# A nanobody against a Dermacoccus 8-oxo-dGTP diphosphatase

The target is an 8-oxo-dGTP diphosphatase from Dermacoccus, or possibly one domain of it. Its binding site is a pocket lined by hydrophobic and aromatic side chains from strands and loops, with a partly charged rim. All structures here are computed, and every effect on binding is a prediction drawn from them rather than a measurement.

Target sequence: MTSATPLETCLVLVTRTSDGADEVLLGRKLRGFGRSRVVAPGGKIDAGESAQEAAARELEEETGLRAQTLAPAGVLDFRFSHDALTQDMRAHVFIASDALGAVQDSDEIAGRWVRQDEIPYVEMWPDARHWMPRALAGTLRRALFVYGADGVTLERFEL

Starting nanobody: QVQLVESGGGLVQPGGSLRLSCAASGFTIKYYDQYWVRQAPGKGPEWLSHMEGRSGSTKYTDSVKGRFTISRDNAKNTLYLQMNSLKPDDTAVYYCVAEGGHLVDLYYWGQGTQVTVSS

Computed backbone of the complex, before any changes:
Amino acid sequence: MTSATPLETCLVLVTRTSDGADEVLLGRKLRGFGRSRVVAPGGKIDAGESAQEAAARELEEETGLRAQTLAPAGVLDFRFSHDALTQDMRAHVFIASDALGAVQDSDEIAGRWVRQDEIPYVEMWPDARHWMPRALAGTLRRALFVYGADGVTLERFEL
Amino acid sequence: QVQLVESGGGLVQPGGSLRLSCAASGFTIKYYDQYWVRQAPGKGPEWLSHMEGRSGSTKYTDSVKGRFTISRDNAKNTLYLQMNSLKPDDTAVYYCVAEGGHLVDLYYWGQGTQVTVSS
Repeated sequence: MTSATPLETCLVLVTRTSDGADEVLLGRKLRGFGRSRVVAPGGKIDAGESAQEAAARELEEETGLRAQTLAPAGVLDFRFSHDALTQDMRAHVFIASDALGAVQDSDEIAGRWVRQDEIPYVEMWPDARHWMPRALAGTLRRALFVYGADGVTLERFEL
Repeated sequence: QVQLVESGGGLVQPGGSLRLSCAASGFTIKYYDQYWVRQAPGKGPEWLSHMEGRSGSTKYTDSVKGRFTISRDNAKNTLYLQMNSLKPDDTAVYYCVAEGGHLVDLYYWGQGTQVTVSS
């Protein structure tokens, strides 16, 4: 069997400065039984779509915001155990510092502005504390995260 | 290969009981969230019950709370739905659903088992 490429995804770190505080837009995924982890907006890159196009589309679908620019801010590679209930993924990370509109809740995410020095990493996937500060600082290029069979234990990473 | 196979459906009279089983293979159920979902003819899917993977914590929609119980046997890698006090409105195809993924949520569905509540 030919090895499949990873699932191509995007993430958008929407940033602003409000009352002298640097903030990022984060939220919880929504479903009928309450909330899951805190995440940034993002999703799958569709066939025929660039990563930048996907980032703009997912941001608008999930939050109502329209990015005027999307600056590349790194690439994340995720590897999972073959017996995990998932597949390998690649995320193209973007910064949007100029988004227009007001955040609206969607069926998929309830977004809130969070101070960058108060990001709730304990409520996020374990990889986030390693890459998100670097992405926000503009120093992330590429990172690898390797997860075990339970899909939640970060076994190793390379920044 | 991930598989979820439901069984235990059938015809039952109002007030009766059924126990549905969902045999899982290709992954370990105790690590992941599972759901029971039903779809009645001409209606959209109704998400009935949730089992959190790590904690084992359970939740129910109001329409089944107190009548249905989600449980699992980790040694058999099997999820269950005990359905008591069944009503004609419970007639539907019942699906076992497992939630995986990471950046993108991935949902894995069984093929379903029919439950018909009728006199």

Residues are numbered sequentially along each chain, without an antibody numbering scheme. In the starting model, the binder's CDR3 puts His102 and Leu103 into the pocket, against target Phe78 and Met89. On the rim, binder Val2, Phe27, Tyr32 and Tyr108 gather around target Leu85. Each mutant is compared with its parent, the best design up to that point.

## The rim around target Leu85

Tyr32Phe, in CDR1, gives a predicted loss. The parent's tyrosine lies against target Ala84, Leu85 and Asp150 and hydrogen-bonds to the backbone of Leu85 and Ala149. Phenylalanine keeps the packing but loses those bonds. A ring that occupies this space without satisfying the nearby polar groups may be a poor fit.

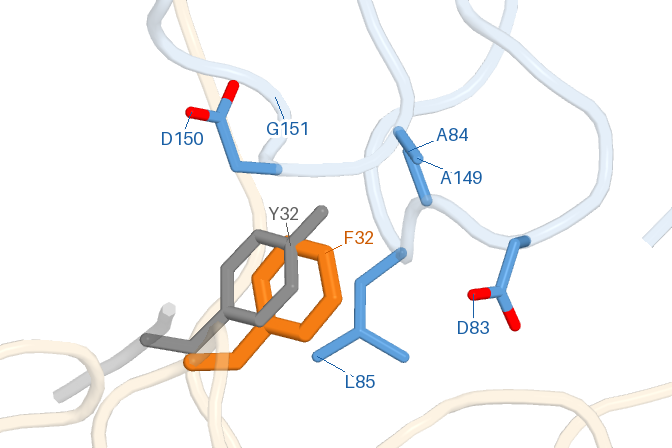
Tyr32Phe near target Ala84, Leu85, Ala149 and Asp150, with the old side chain gray, the new one orange and target residues blue. Only one of the repeated predictions is pictured each time, with dashes for its possible hydrogen bonds; only those that persist from model to model count as bonds in the text.

Gly101Arg, in CDR3, is expected to hurt badly. The glycine makes a main-chain hydrogen bond with target Leu85, whereas the mutant cannot be placed on the target with confidence. There are no reliable new contacts to read, but a long, charged side chain may not fit where the loop runs so close.

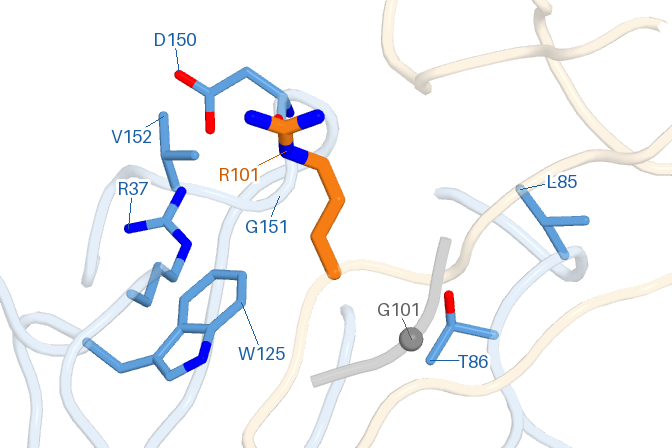
Gly101Arg with target Leu85, Thr86, Trp125 and Asp150.

Gly101Ser brings a predicted loss. Serine only grazes target Lys29, Thr86 and Trp125, and the bond to Leu85 disappears. Other hydrogen bonds rearrange, and binder Asp105 ends up near the like charge of target Glu108. Since even a small side chain disturbs the loop, this position probably needs glycine's compactness or backbone freedom.

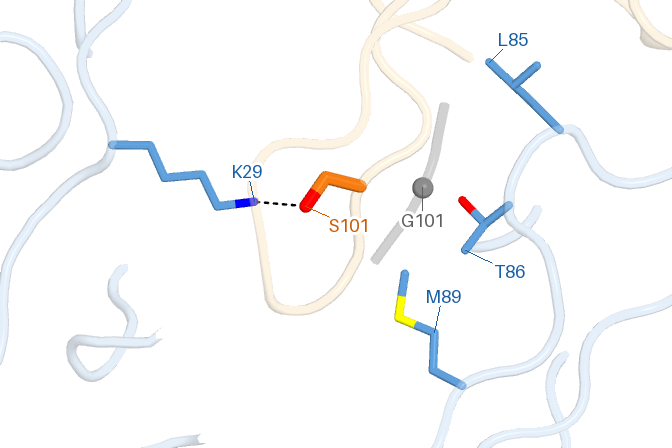
Gly101Ser with target Lys29, Leu85, Thr86 and Met89.

## The start of CDR1

Phe27Tyr is expected to help, and this mutant becomes the parent. Both rings rest on target Leu85, and the added hydroxyl finds no hydrogen bond to the target. The one new contact is in CDR3, where binder Leu106 meets target Gln87, so the local contacts do not explain the gain.

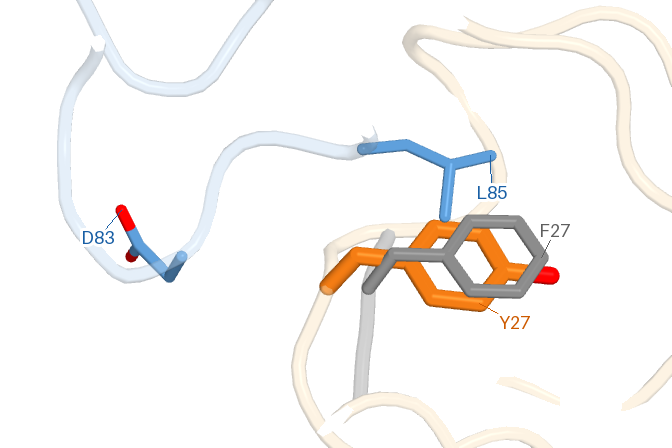
Phe27Tyr beside target Asp83 and Leu85.

Next door, Gly26Gln produces a large predicted loss. The glycine only brushes target Asp83, yet the mutant yields no dependable model of the complex. With so little contact at stake, the cause may lie within the binder, where glycine could permit a backbone turn that glutamine resists.

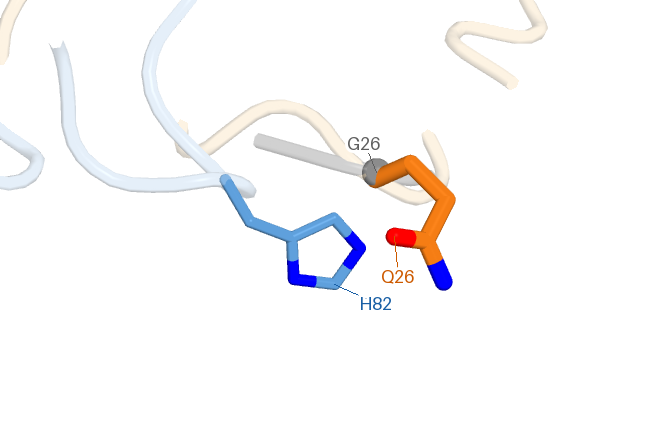
Gly26Gln near target His82, with the mutant laid onto the parent's pose.

## The tip of CDR3

Leu103Tyr and Leu106Val together give a predicted gain, and both are carried forward. Binder Leu103 makes purely nonpolar contacts with target Leu11, Phe78, Met89 and Ala91. Tyrosine keeps Leu11 and Phe78, reaches Val39 and Trp125, and hydrogen-bonds to Asp127 and Trp131. Its ring and hydroxyl seem well matched to a greasy pocket with polar groups at one end.

At binder position 106, valine retreats from target Thr86, Gln87 and Met89. Elsewhere, binder Asp33 gains a salt bridge to target Arg35, while binder His50 and Lys59 leave target Phe33. The new tyrosine is an attractive explanation, but neither mutation is tested alone.

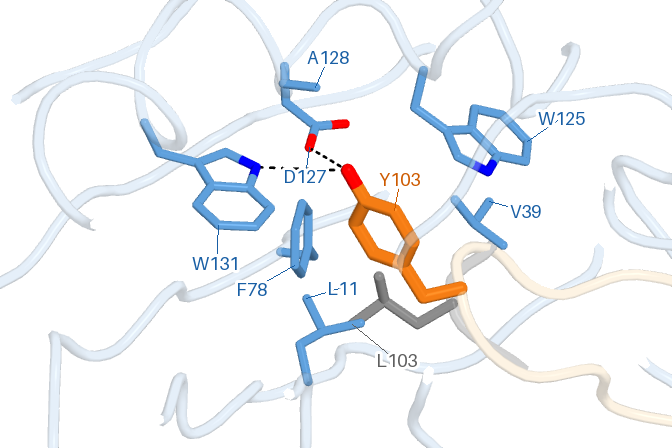
Leu103Tyr among target Leu11, Val39, Phe78, Trp125, Asp127 and Trp131.

## Binder position 32 between the target's loops

For Tyr32Glu, the prediction is a loss. In this parent the tyrosine also touches target Phe33 and Gly151, with a hydrogen bond to the latter's backbone. Glutamate keeps only its packing and backbone bond at target Leu85. It also brings a negative charge toward target Asp150, which may be unfavorable.

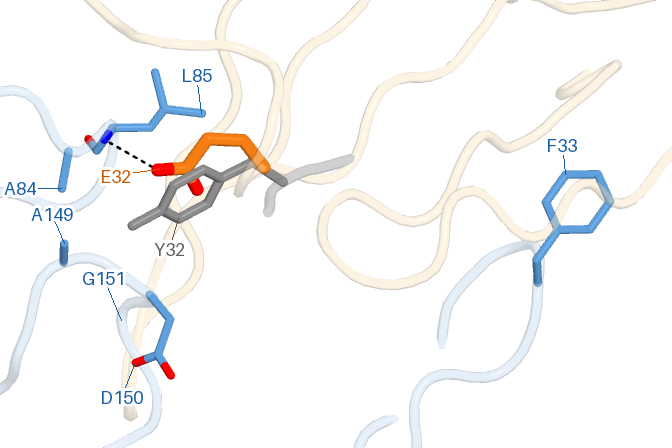
Tyr32Glu with target Phe33, Leu85, Ala149, Asp150 and Gly151.

Tyr32Ala leaves predicted binding about the same, and the parent stays. Alanine gives up the tyrosine's hydrogen bonds and all its packing except on target Leu85. Binder Thr28 and Tyr31 pick up contacts with target Asp83, and binder Tyr35 bonds to target Arg35, perhaps compensating. The tyrosine's network is therefore dispensable in the model, and a poorly matched side chain seems to cost more than a small one.

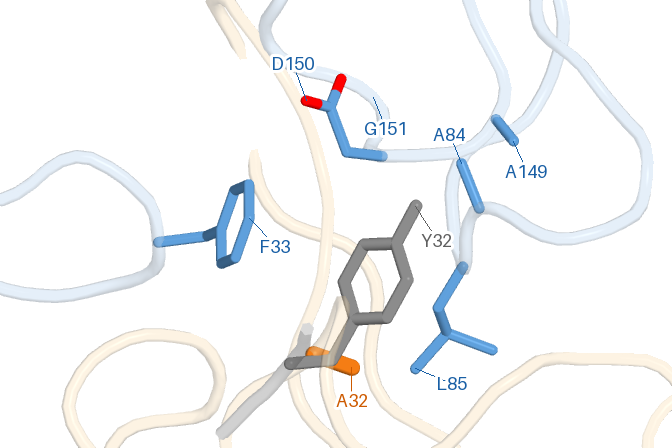
Tyr32Ala with target Phe33, Ala84, Leu85 and Asp150.

## The target's Gly32 to Arg35 loop and its surroundings

The pair Glu99Asp and Tyr103Leu is expected to hurt. Binder Glu99 lies against target Gly32 and Phe33, bonds to the Phe33 backbone and forms a salt bridge with Arg35. The shorter aspartate loses all of this and only skims target Leu85. In the pocket, leucine retains target Leu11 and Phe78 but cannot bond to Asp127 or Trp131. Either mutation could account for the result.

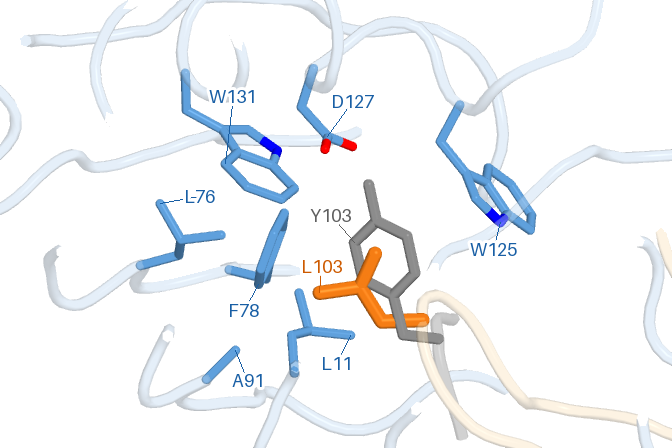
Tyr103Leu among target Leu11, Phe78, Trp125, Asp127 and Trp131.

Combining Tyr31Trp with Glu99Asp also gives a predicted loss. Binder Tyr31 touches target Ala149 and Asp150, while tryptophan keeps only Asp150. Aspartate again lets go of the target loop, and the salt bridges from binder Asp33 and Glu52 to target Arg35 vanish too. The repeated pattern suggests that glutamate's reach matters, although Glu99Asp is never isolated.

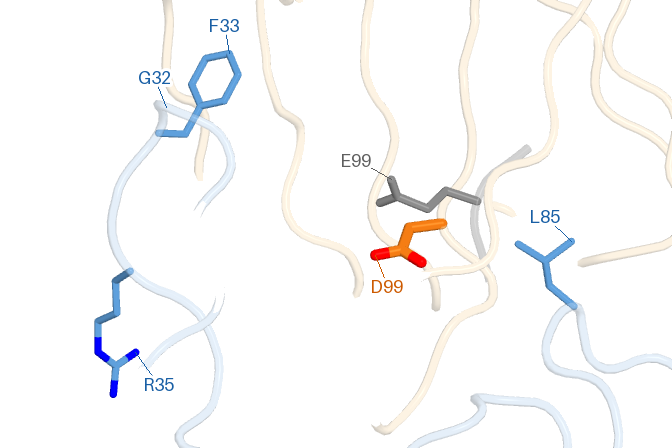
Glu99Asp with target Gly32, Phe33, Arg35 and Leu85.

## The outer edge of CDR1

With Thr28Met comes a predicted gain, making this the new parent. Neither side chain does more than graze target Asp83. Farther away, binder Tyr103 settles against target Trp131 and binder Tyr108 bonds to the backbone of target Leu85, while binder Gly101 loses its bond to that residue. The benefit may be indirect, since methionine's own contacts do not account for it.

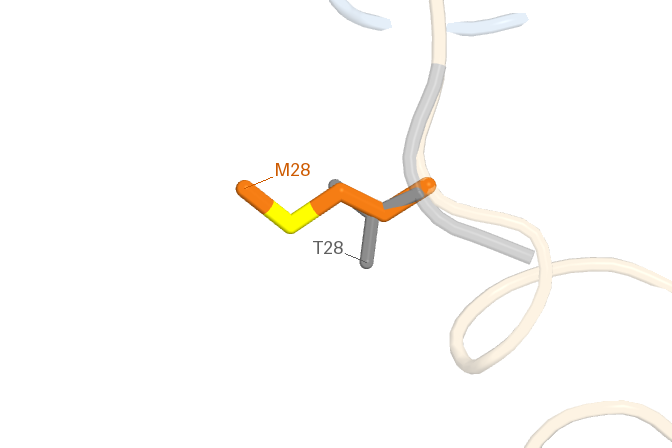
Thr28Met, with no target residue close enough to be drawn.

## The pocket and its entrance

Gly101Asn with Tyr103Asp is expected to hurt severely. In the parent, the glycine's backbone bonds to target Thr86 and the tyrosine fills the pocket. The mutant has no trustworthy binding orientation. Asparagine adds bulk where other side chains have fared poorly, and aspartate would put a negative charge among nonpolar residues near target Asp127. Their shares cannot be separated.

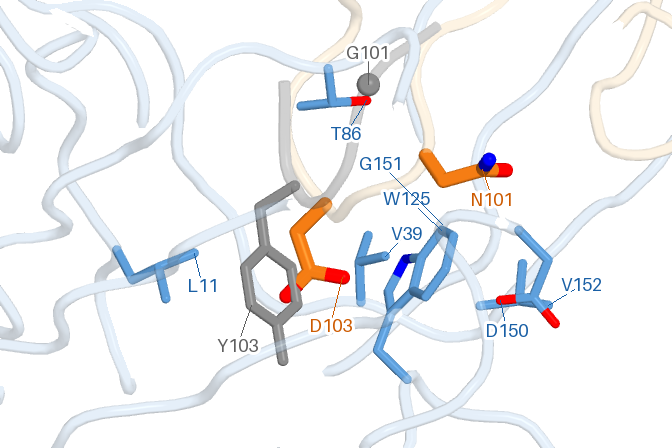
Gly101Asn and Tyr103Asp with target Leu11, Val39, Thr86 and Trp125.

Tyr103Trp on its own causes a large predicted loss. Tryptophan still meets target Leu11, Phe78 and Trp125, but shifts toward Thr9, Cys10, Gly42 and Gly43. It loses contact with target Val39 and the hydrogen bonds to Asp127 and Trp131. An aromatic ring alone does not appear to suffice here: the pocket seems to favor tyrosine's shape and terminal hydroxyl.

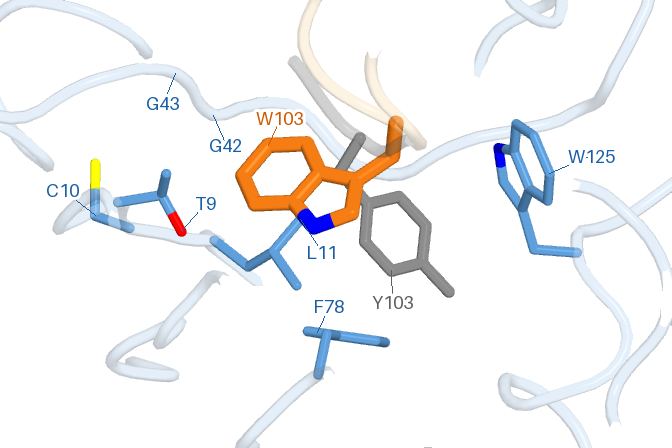
Tyr103Trp among target Thr9, Leu11, Gly42, Gly43, Phe78 and Trp125.

## The flanks of the site

The predicted loss from Tyr32Leu plus His50Tyr is large. Leucine keeps only target Leu85 from the tyrosine's network. In CDR2, histidine hardly reaches target Arg35, whereas tyrosine presses on Phe33 and Arg35, and the salt bridge from binder Glu52 to that arginine disappears. Since alanine is tolerated at binder position 32, the missing tyrosine contacts alone seem an insufficient explanation. Leucine's shape or the bulkier residue at 50 could contribute.

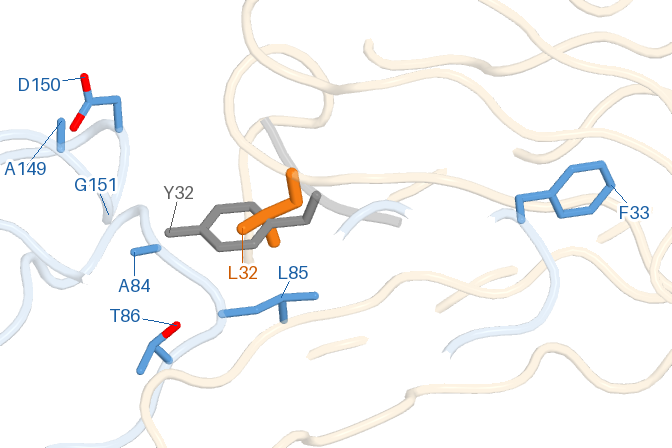
Tyr32Leu with target Phe33, Ala84, Leu85, Ala149 and Asp150.

Asp33Tyr together with Val106Met is expected to hurt. Both replace glancing contacts with closer ones: the tyrosine lies against and hydrogen-bonds to target Arg35, and the methionine meets target Leu7, Thr86, Gln87 and Met89. However, binder Glu52 loses its salt bridge to target Arg35, and binder Glu99 its bond to the backbone of target Phe33. The added bulk may displace more useful interactions, though neither mutation can be singled out.

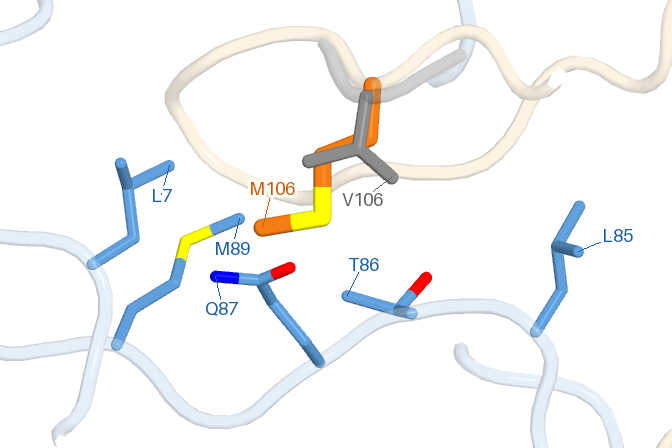
Val106Met with target Leu7, Leu85, Thr86, Gln87 and Met89.

## The whole interface

The best design carries Phe27Tyr, Thr28Met, Leu103Tyr and Leu106Val. It shows a large predicted gain over the starting nanobody, and its interface is modelled with confidence.

Final nanobody: QVQLVESGGGLVQPGGSLRLSCAASGYMIKYYDQYWVRQAPGKGPEWLSHMEGRSGSTKYTDSVKGRFTISRDNAKNTLYLQMNSLKPDDTAVYYCVAEGGHYVDVYYWGQGTQVTVSS

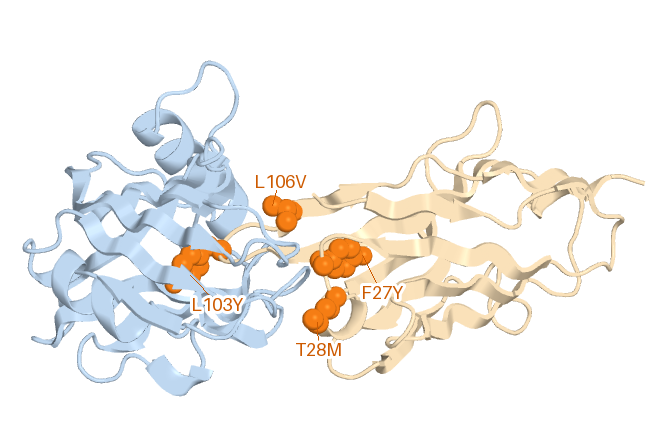
The final complex, with the target pale blue, the binder pale orange and the side chains that differ from the start as orange spheres.

The predictions favor a CDR3 that fills the pocket, with tyrosine at 103 packing on its nonpolar wall and bonding to target Asp127 and Trp131. Binder His102 and Val104 pack alongside, and Asp105 pairs with target Lys29, though these three are never varied. Glycine is favored at binder positions 101 and 26, probably for tight spacing or backbone shape.

On the rim, the models favor aromatic side chains around target Leu85, including tyrosine at binder position 27. Position 32 accepts tyrosine or alanine, and methionine is preferred to threonine at 28 for reasons that remain unclear. Binder Glu99 reaches target Gly32 and Phe33, while binder Glu52 and Arg54 supply opposite charges for target Arg35 and Asp150.

The predictions argue against replacing either glycine, against tryptophan at binder position 103, and against phenylalanine or glutamate at 32. With less certainty, because the mutations come in pairs, they also disfavor a shorter acid at 99, leucine or aspartate at 103, leucine at 32, and extra bulk at 31, 33, 50 or 106.